User: The target is a VWFA domain-containing protein from Micromonosporaceae: MVTTQQPTAPFEGARSARIRTYLIYIVLDTSESMRTPARGAAPQDAPLQHFVNLIPRMLRDLADSPVINSIASVSVLAFNDRPEVLRPMTSLVQAVAIGKPRLGYGTDYASVLKFMVEQHPKDVRAVNLGRAREGLTVDVARPWVFFITDGRPYARSANQETAEWMVHRDRLVNLPIGARIAAIGLPGADRDTLWELATGDDNGSRNAFISDRRTTPRELSGSVVDAIQQSIGMSTSAGMLTIESPVGMRRIDRPRRARD

The starting minibinder is: MFKFSMKSSELEERLKDFKEAAKKYLPDKKEEIDEIIEELEKEIKEWIEQKEDGSLYLFVAIDKYDVWIYVERGEDGDDEIYFFIIKQN

Co-folded model of the target and the binder:
Amino acid sequence: MVTTQQPTAPFEGARSARIRTYLIYIVLDTSESMRTPARGAAPQDAPLQHFVNLIPRMLRDLADSPVINSIASVSVLAFNDRPEVLRPMTSLVQAVAIGKPRLGYGTDYASVLKFMVEQHPKDVRAVNLGRAREGLTVDVARPWVFFITDGRPYARSANQETAEWMVHRDRLVNLPIGARIAAIGLPGADRDTLWELATGDDNGSRNAFISDRRTTPRELSGSVVDAIQQSIGMSTSAGMLTIESPVGMRRIDRPRRARD
Amino acid sequence: MFKFSMKSSELEERLKDFKEAAKKYLPDKKEEIDEIIEELEKEIKEWIEQKEDGSLYLFVAIDKYDVWIYVERGEDGDDEIYFFIIKQN
């Protein structure tokens, strides 16, 4: 027999076992440069093709961990002239394929940052629909963003001004969303832009990384995906975004202007 | 968006203000608001008393509104609490 009141401590203990939900965005530059292999190389040697092949494998490997797969949901976003959802925000236990990126030539930082600001509350509702009902409290961690690009902010056939994308980056990292961003720069990326995009600590250290030019695209994409996979494991254990430099990359130093 | 912030030492008093504001926006949900605020206060107090590092981040859907609660450790044990109310459309 069930009553409307539950006066015993056991129900409070059960409610205190609320599971924290982690929302993870993998944001992948899909501009023309990412689709272009080095001259003489096969089409499958383009950076984008390596990520498209490796990310699903990474997600399957993460799904093999019951601790991680029960608390983490992952979305994969593409961006070039506009953002695109390659994988909707979905629990790791679900086998959801990653869609094929659409062609494009821009690297529109502002549009994908704005999209994430608008999409995050929808993703929270969608992921928690089975656990979060009208009026029920859900423990949702700050979302983590892994931002992978080889390009400068560029839209509408021109360089995109810092202020244009920074307003959306600030909305994304500030409360209530409170996202934490790791920015990963392949050859061609602008180190100062990545540092400004990324989050970090008050000591001026940020989770922004730039590649060693002597690393092949295949090796680099493998190293980046391995670092992201390791980061997801470490971060869910620590309750905060934690990422080490991918092999063949180094952490970006604070720009001289930001030091002022 | 509506932002409401307080120190943990002010929690009980400031939650009364928040409850009144929420009931004004959702007059047909007054009982649900009372229950939700009671649960939130309990959850926040429990987290504050744990004294562990990190932050608490809660989400509650009420009608057409998203309510976000963020609690982070403050200096001298007086933690900071933020409430955000965002109308969804």

Expert: All structures and binding changes here are computed predictions, not observations.

User: What does I37L do in the binder's helix 2?

Expert: I37 has no steady target contact. The replacement brings a predicted gain and becomes the parent, the design that further steps build on. L37 makes no steady contact either, and binder I36 leaves target G135, so the contacts don't explain the gain.

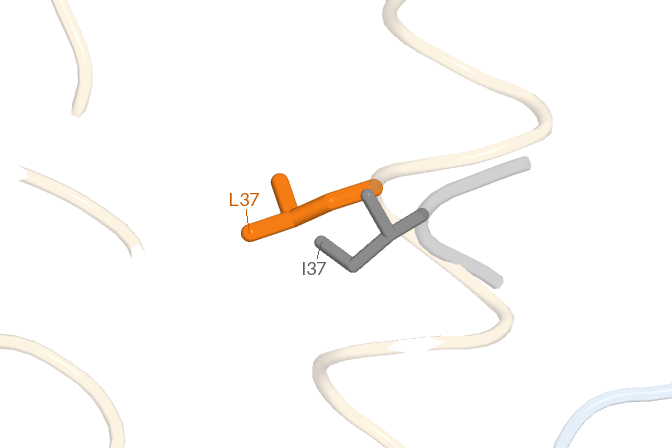
I37L, with the old side chain gray and the new orange; target residues, blue in other close-ups, are too distant to draw. Throughout, dashed lines are the polar contacts of just the one model drawn; only those that persist from model to model count as bonds in the text.

User: And I36K next door?

Expert: I36 now has no lasting hold on the target. The predicted loss is large, and the binder cannot be placed reliably, leaving the cause unclear.

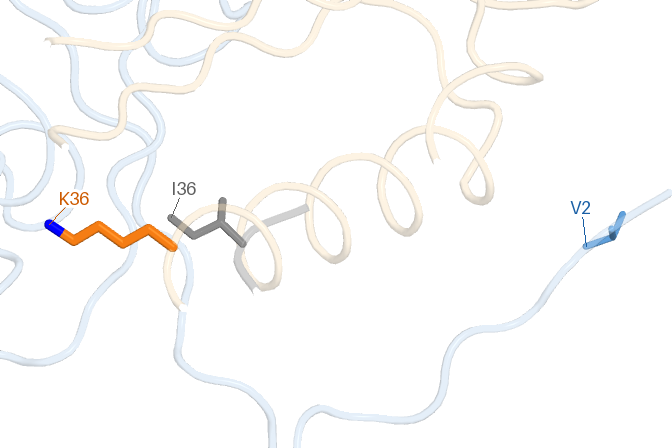
I36K, with target V2.

User: What about L56A in strand 2?

Expert: L56 only grazes target R20. Alanine gives a large predicted loss and an uncertain pose. Leucine's bulk may support the binder's own fold.

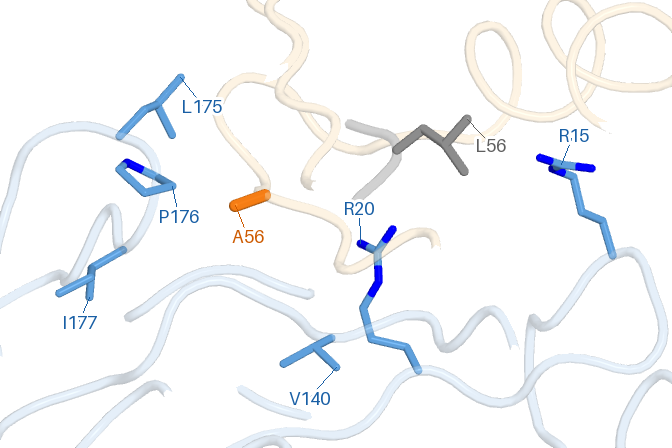
L56A laid onto the parent's pose, with target R15, R20, V140 and L175 to I177.

User: How does E72R fare in strand 3?

Expert: E72 forms a salt bridge with target R142. Reversing the charge causes a predicted loss. R72 finds no steady partner, and binder Y82 comes off target L175. Repulsion between the two arginines is a plausible cause.

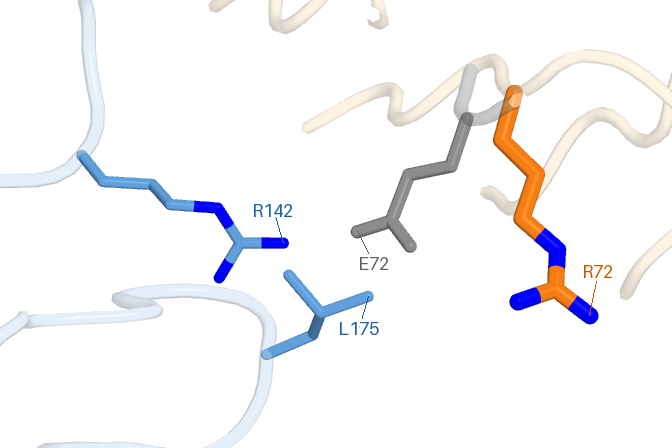
E72R, with target R142 and L175.

User: What happens with W47I in helix 2?

Expert: W47 makes no persistent target contact. A large predicted loss follows, with no dependable placement. The big ring may help hold the helix against the binder's sheet.

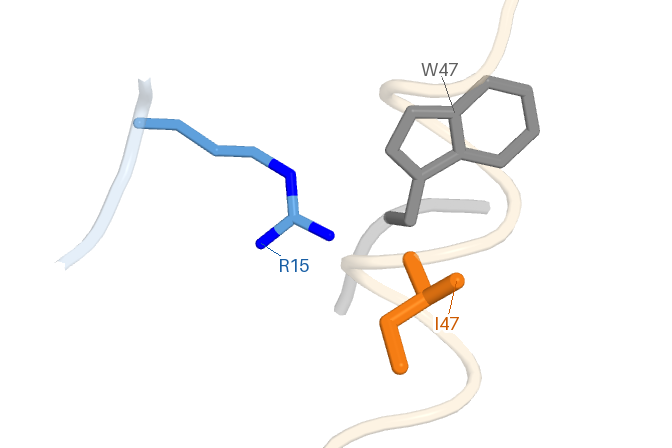
W47I laid onto the parent's pose, with target R15.

User: And F84V in strand 4?

Expert: F84 rests against target L175 and P176. This step is a large predicted loss, and the complex becomes uncertain. Valine is probably too short to cover that hydrophobic patch.

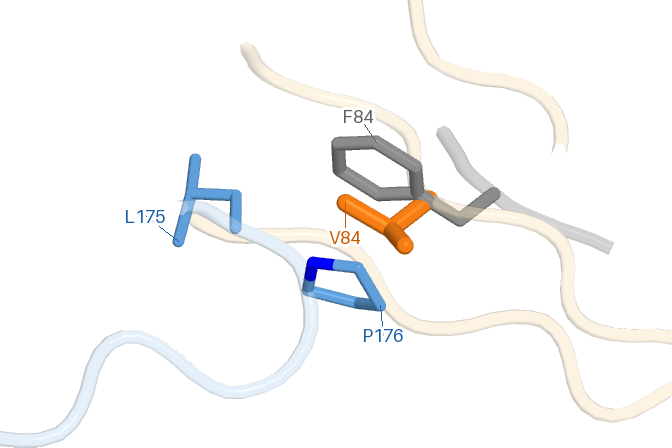
F84V laid onto the parent's pose, with target L175 and P176.

User: What does E43F do in helix 2?

Expert: E43 pairs its charge with target R18. Phenylalanine brings a large predicted loss, without a trustworthy pose. It cannot form the salt bridge, which likely matters on this arginine-rich surface.

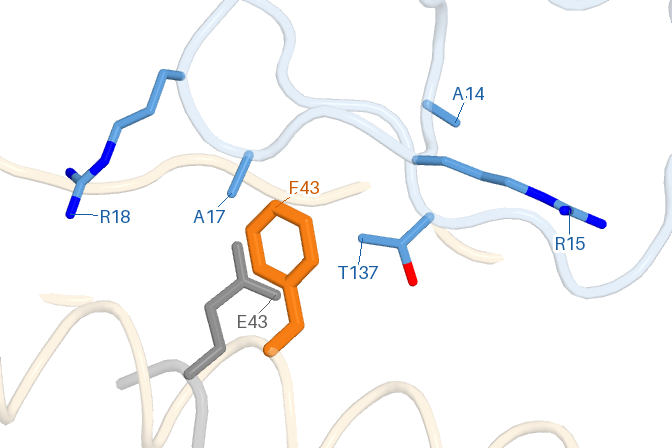
E43F, with target A14, R15, A17, R18 and T137.

User: How about Y57L in strand 2?

Expert: Y57 lies against target R20, V140, A141 and R142, pairs backbones with V140 and hydrogen-bonds to R142. The result is a large predicted loss, with the binder's position unresolved. Leucine lacks both the broad ring and the hydroxyl, and either could matter.

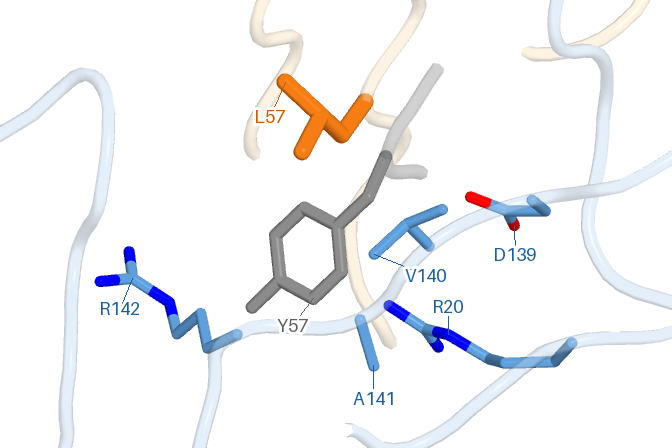
Y57L, with target R20 and D139 to R142.

User: What comes of I36M+L56E?

Expert: I36 has no steady contact, while L56 brushes target R20. Together the replacements give a large predicted loss and no reliable complex. A charge at position 56 may disturb the fold, as suspected for alanine, but neither replacement is tested alone.

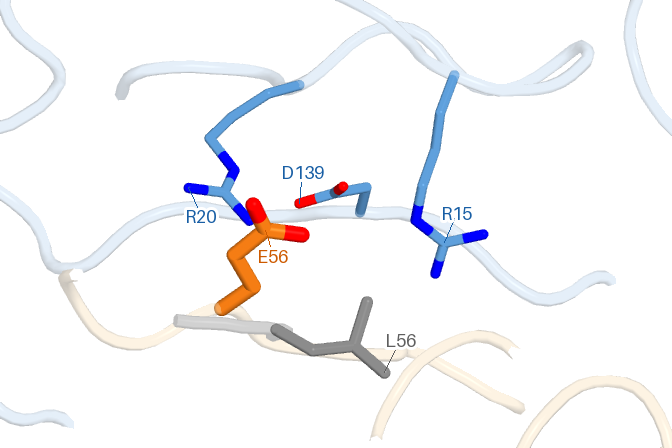
L56E laid onto the parent's pose, with target R15, R20 and D139.

User: And D66E in strand 3?

Expert: D66 makes a salt bridge with target R125. The predicted loss is large, and the pose is doubtful. Since the charge is unchanged, aspartate's shorter reach or its backbone preferences probably matter.

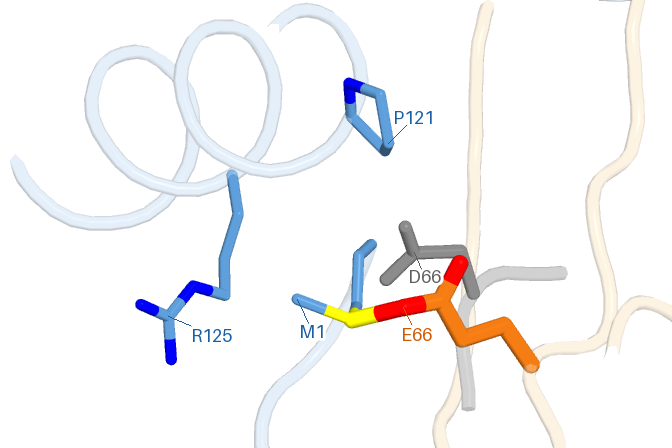
D66E, with target M1, P121 and R125.

User: What about E72W?

Expert: The parent's E72 still pairs with target R142. Tryptophan produces a large predicted loss with no convincing placement. Like arginine, it removes the negative charge, suggesting that an acid suits this position.

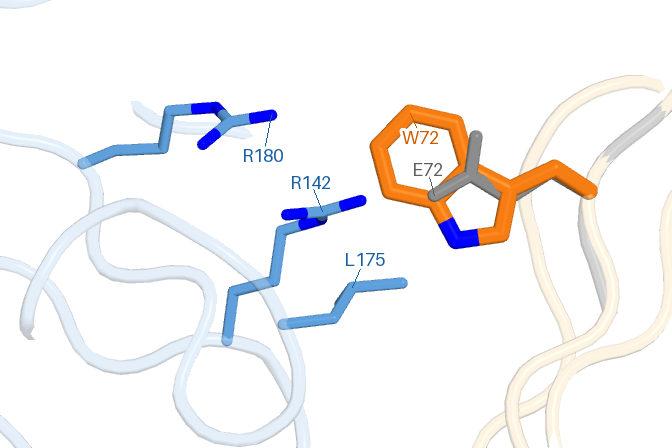
E72W laid onto the parent's pose, with target R142, L175 and R180.

User: How does Q50I fare in helix 2?

Expert: Q50 has no stable target contact. This is a predicted loss, so the parent still carries only I37L. I50 gains no contact, while binder M1 leaves target P176 and binder A61 loses its backbone bond to target G135. The effect seems indirect.

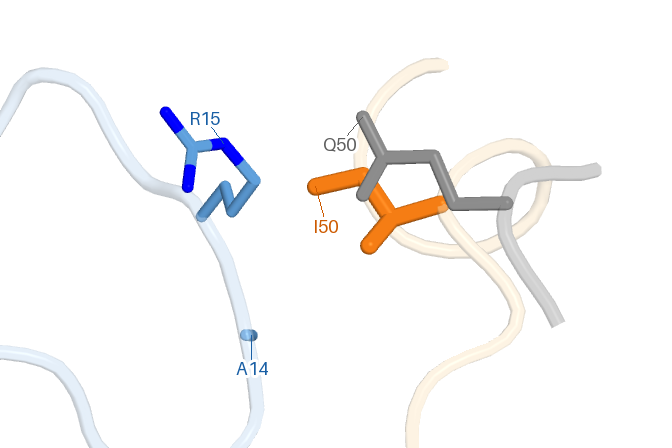
Q50I, with target A14 and R15.

User: What does E41F+K64G do?

Expert: E41, in helix 2, has no steady contact, and loop residue K64 skims target R125. The pair yields a predicted gain and joins the parent. Neither new residue holds the target, but binder V60 now meets target L136 and binder Q88 meets R125. Binder D63 and Y65 give up backbone bonds to R125. Glycine may ease the turn, or phenylalanine may improve internal packing, but their contributions cannot be separated.

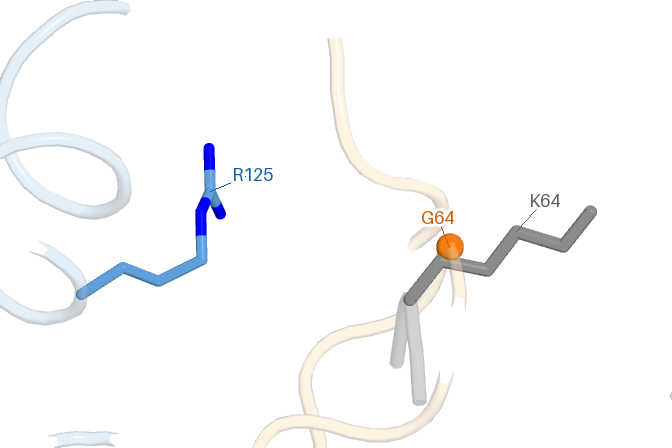
K64G, with target R125.

User: And L58M in strand 2?

Expert: L58 sits against target T137. Methionine leads to a predicted loss. It only grazes target R18, the pose shifts, and binder F59 and V60 lose packing along target L136 to V138. Branched leucine probably seats this strand better than flexible methionine.

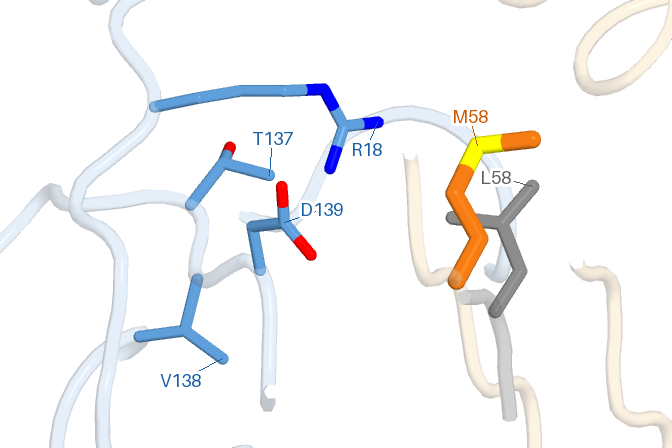
L58M, with target R18, T137, V138 and D139.

User: What does I36K do on this parent?

Expert: I36 still lacks a steady contact. This time the step is a predicted gain, and it is carried forward. K36 hydrogen-bonds to the backbone of target G135, likely anchoring the helix through an exposed carbonyl. Binder Y70 moves from target R142 to P176, and binder E72 regains its salt bridge with R142. The earlier parent lacks E41F+K64G, so lysine's benefit appears to depend on one or both.

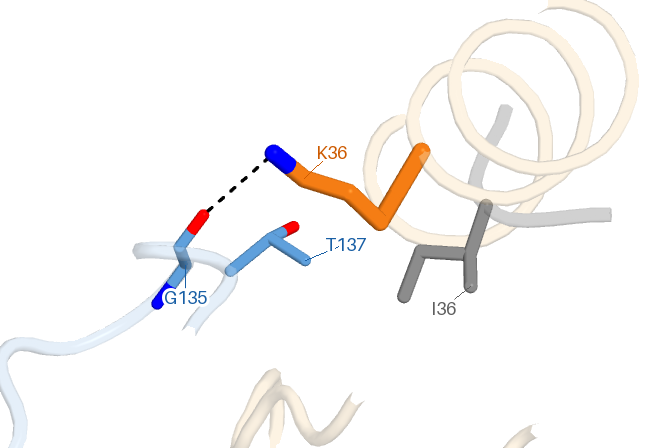
I36K, with target G135 and T137.

User: And Q50I on this parent?

Expert: Q50 now lightly touches target R15. Here the predicted loss is large. I50 holds no target residue, and although binder Y57 gains backbone bonds to target D139 and V140, binder K36 and F59 lose their bonds to target G135 and V138. On both parents, isoleucine may disturb the helix and so unseat the adjoining strand.

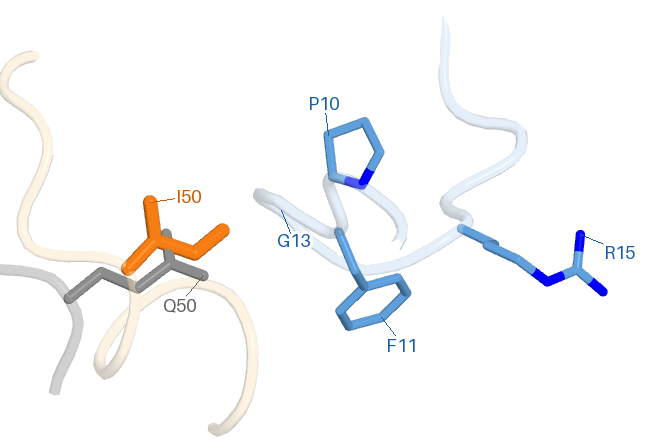
Q50I, with target P10, F11, G13 and R15.

User: What about F84V on this parent?

Expert: F84 still covers target L175 and P176. Valine again gives a large predicted loss and no credible pose, supporting the inference that this patch needs a larger side chain.

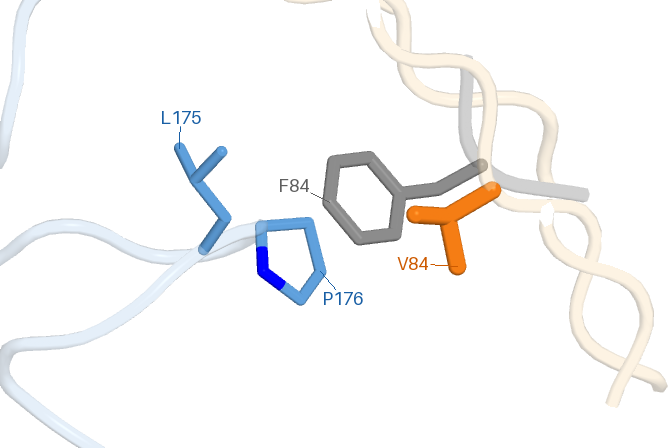
F84V, with target L175 and P176.

User: Which design is best overall?

Expert: It is I36K+I37L+E41F+K64G, a large predicted gain over the start with a confidently modelled interface: MFKFSMKSSELEERLKDFKEAAKKYLPDKKEEIDEKLEELFKEIKEWIEQKEDGSLYLFVAIDGYDVWIYVERGEDGDDEIYFFIIKQN

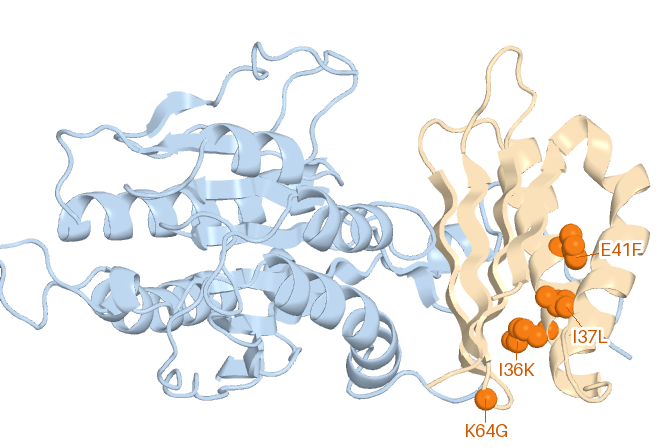
The final complex, with the target pale blue, the binder pale orange and the side chains that differ from the start as orange spheres.

User: What does this target want from a binder?

Expert: The predictions favor a binder strand running along target G135 to R142, with backbone bonds from binder F59 and A61, tyrosine at 57 and leucine at 58. Binder aromatics W68, Y70, Y82 and F84 cover the patch around target L175 and P176, though only F84 is tested. Binder acids E43, D66 and E72 meet target R18, R125 and R142 respectively, with the shorter aspartate preferred at 66.

They also favor leucine at binder position 37, and lysine at 36 once E41F+K64G is present. They disfavor removing those acids, shrinking Y57 or F84, and putting methionine at 58 or isoleucine at 50. Binder W47 and L56 are best kept bulky and hydrophobic, even though they scarcely touch the target.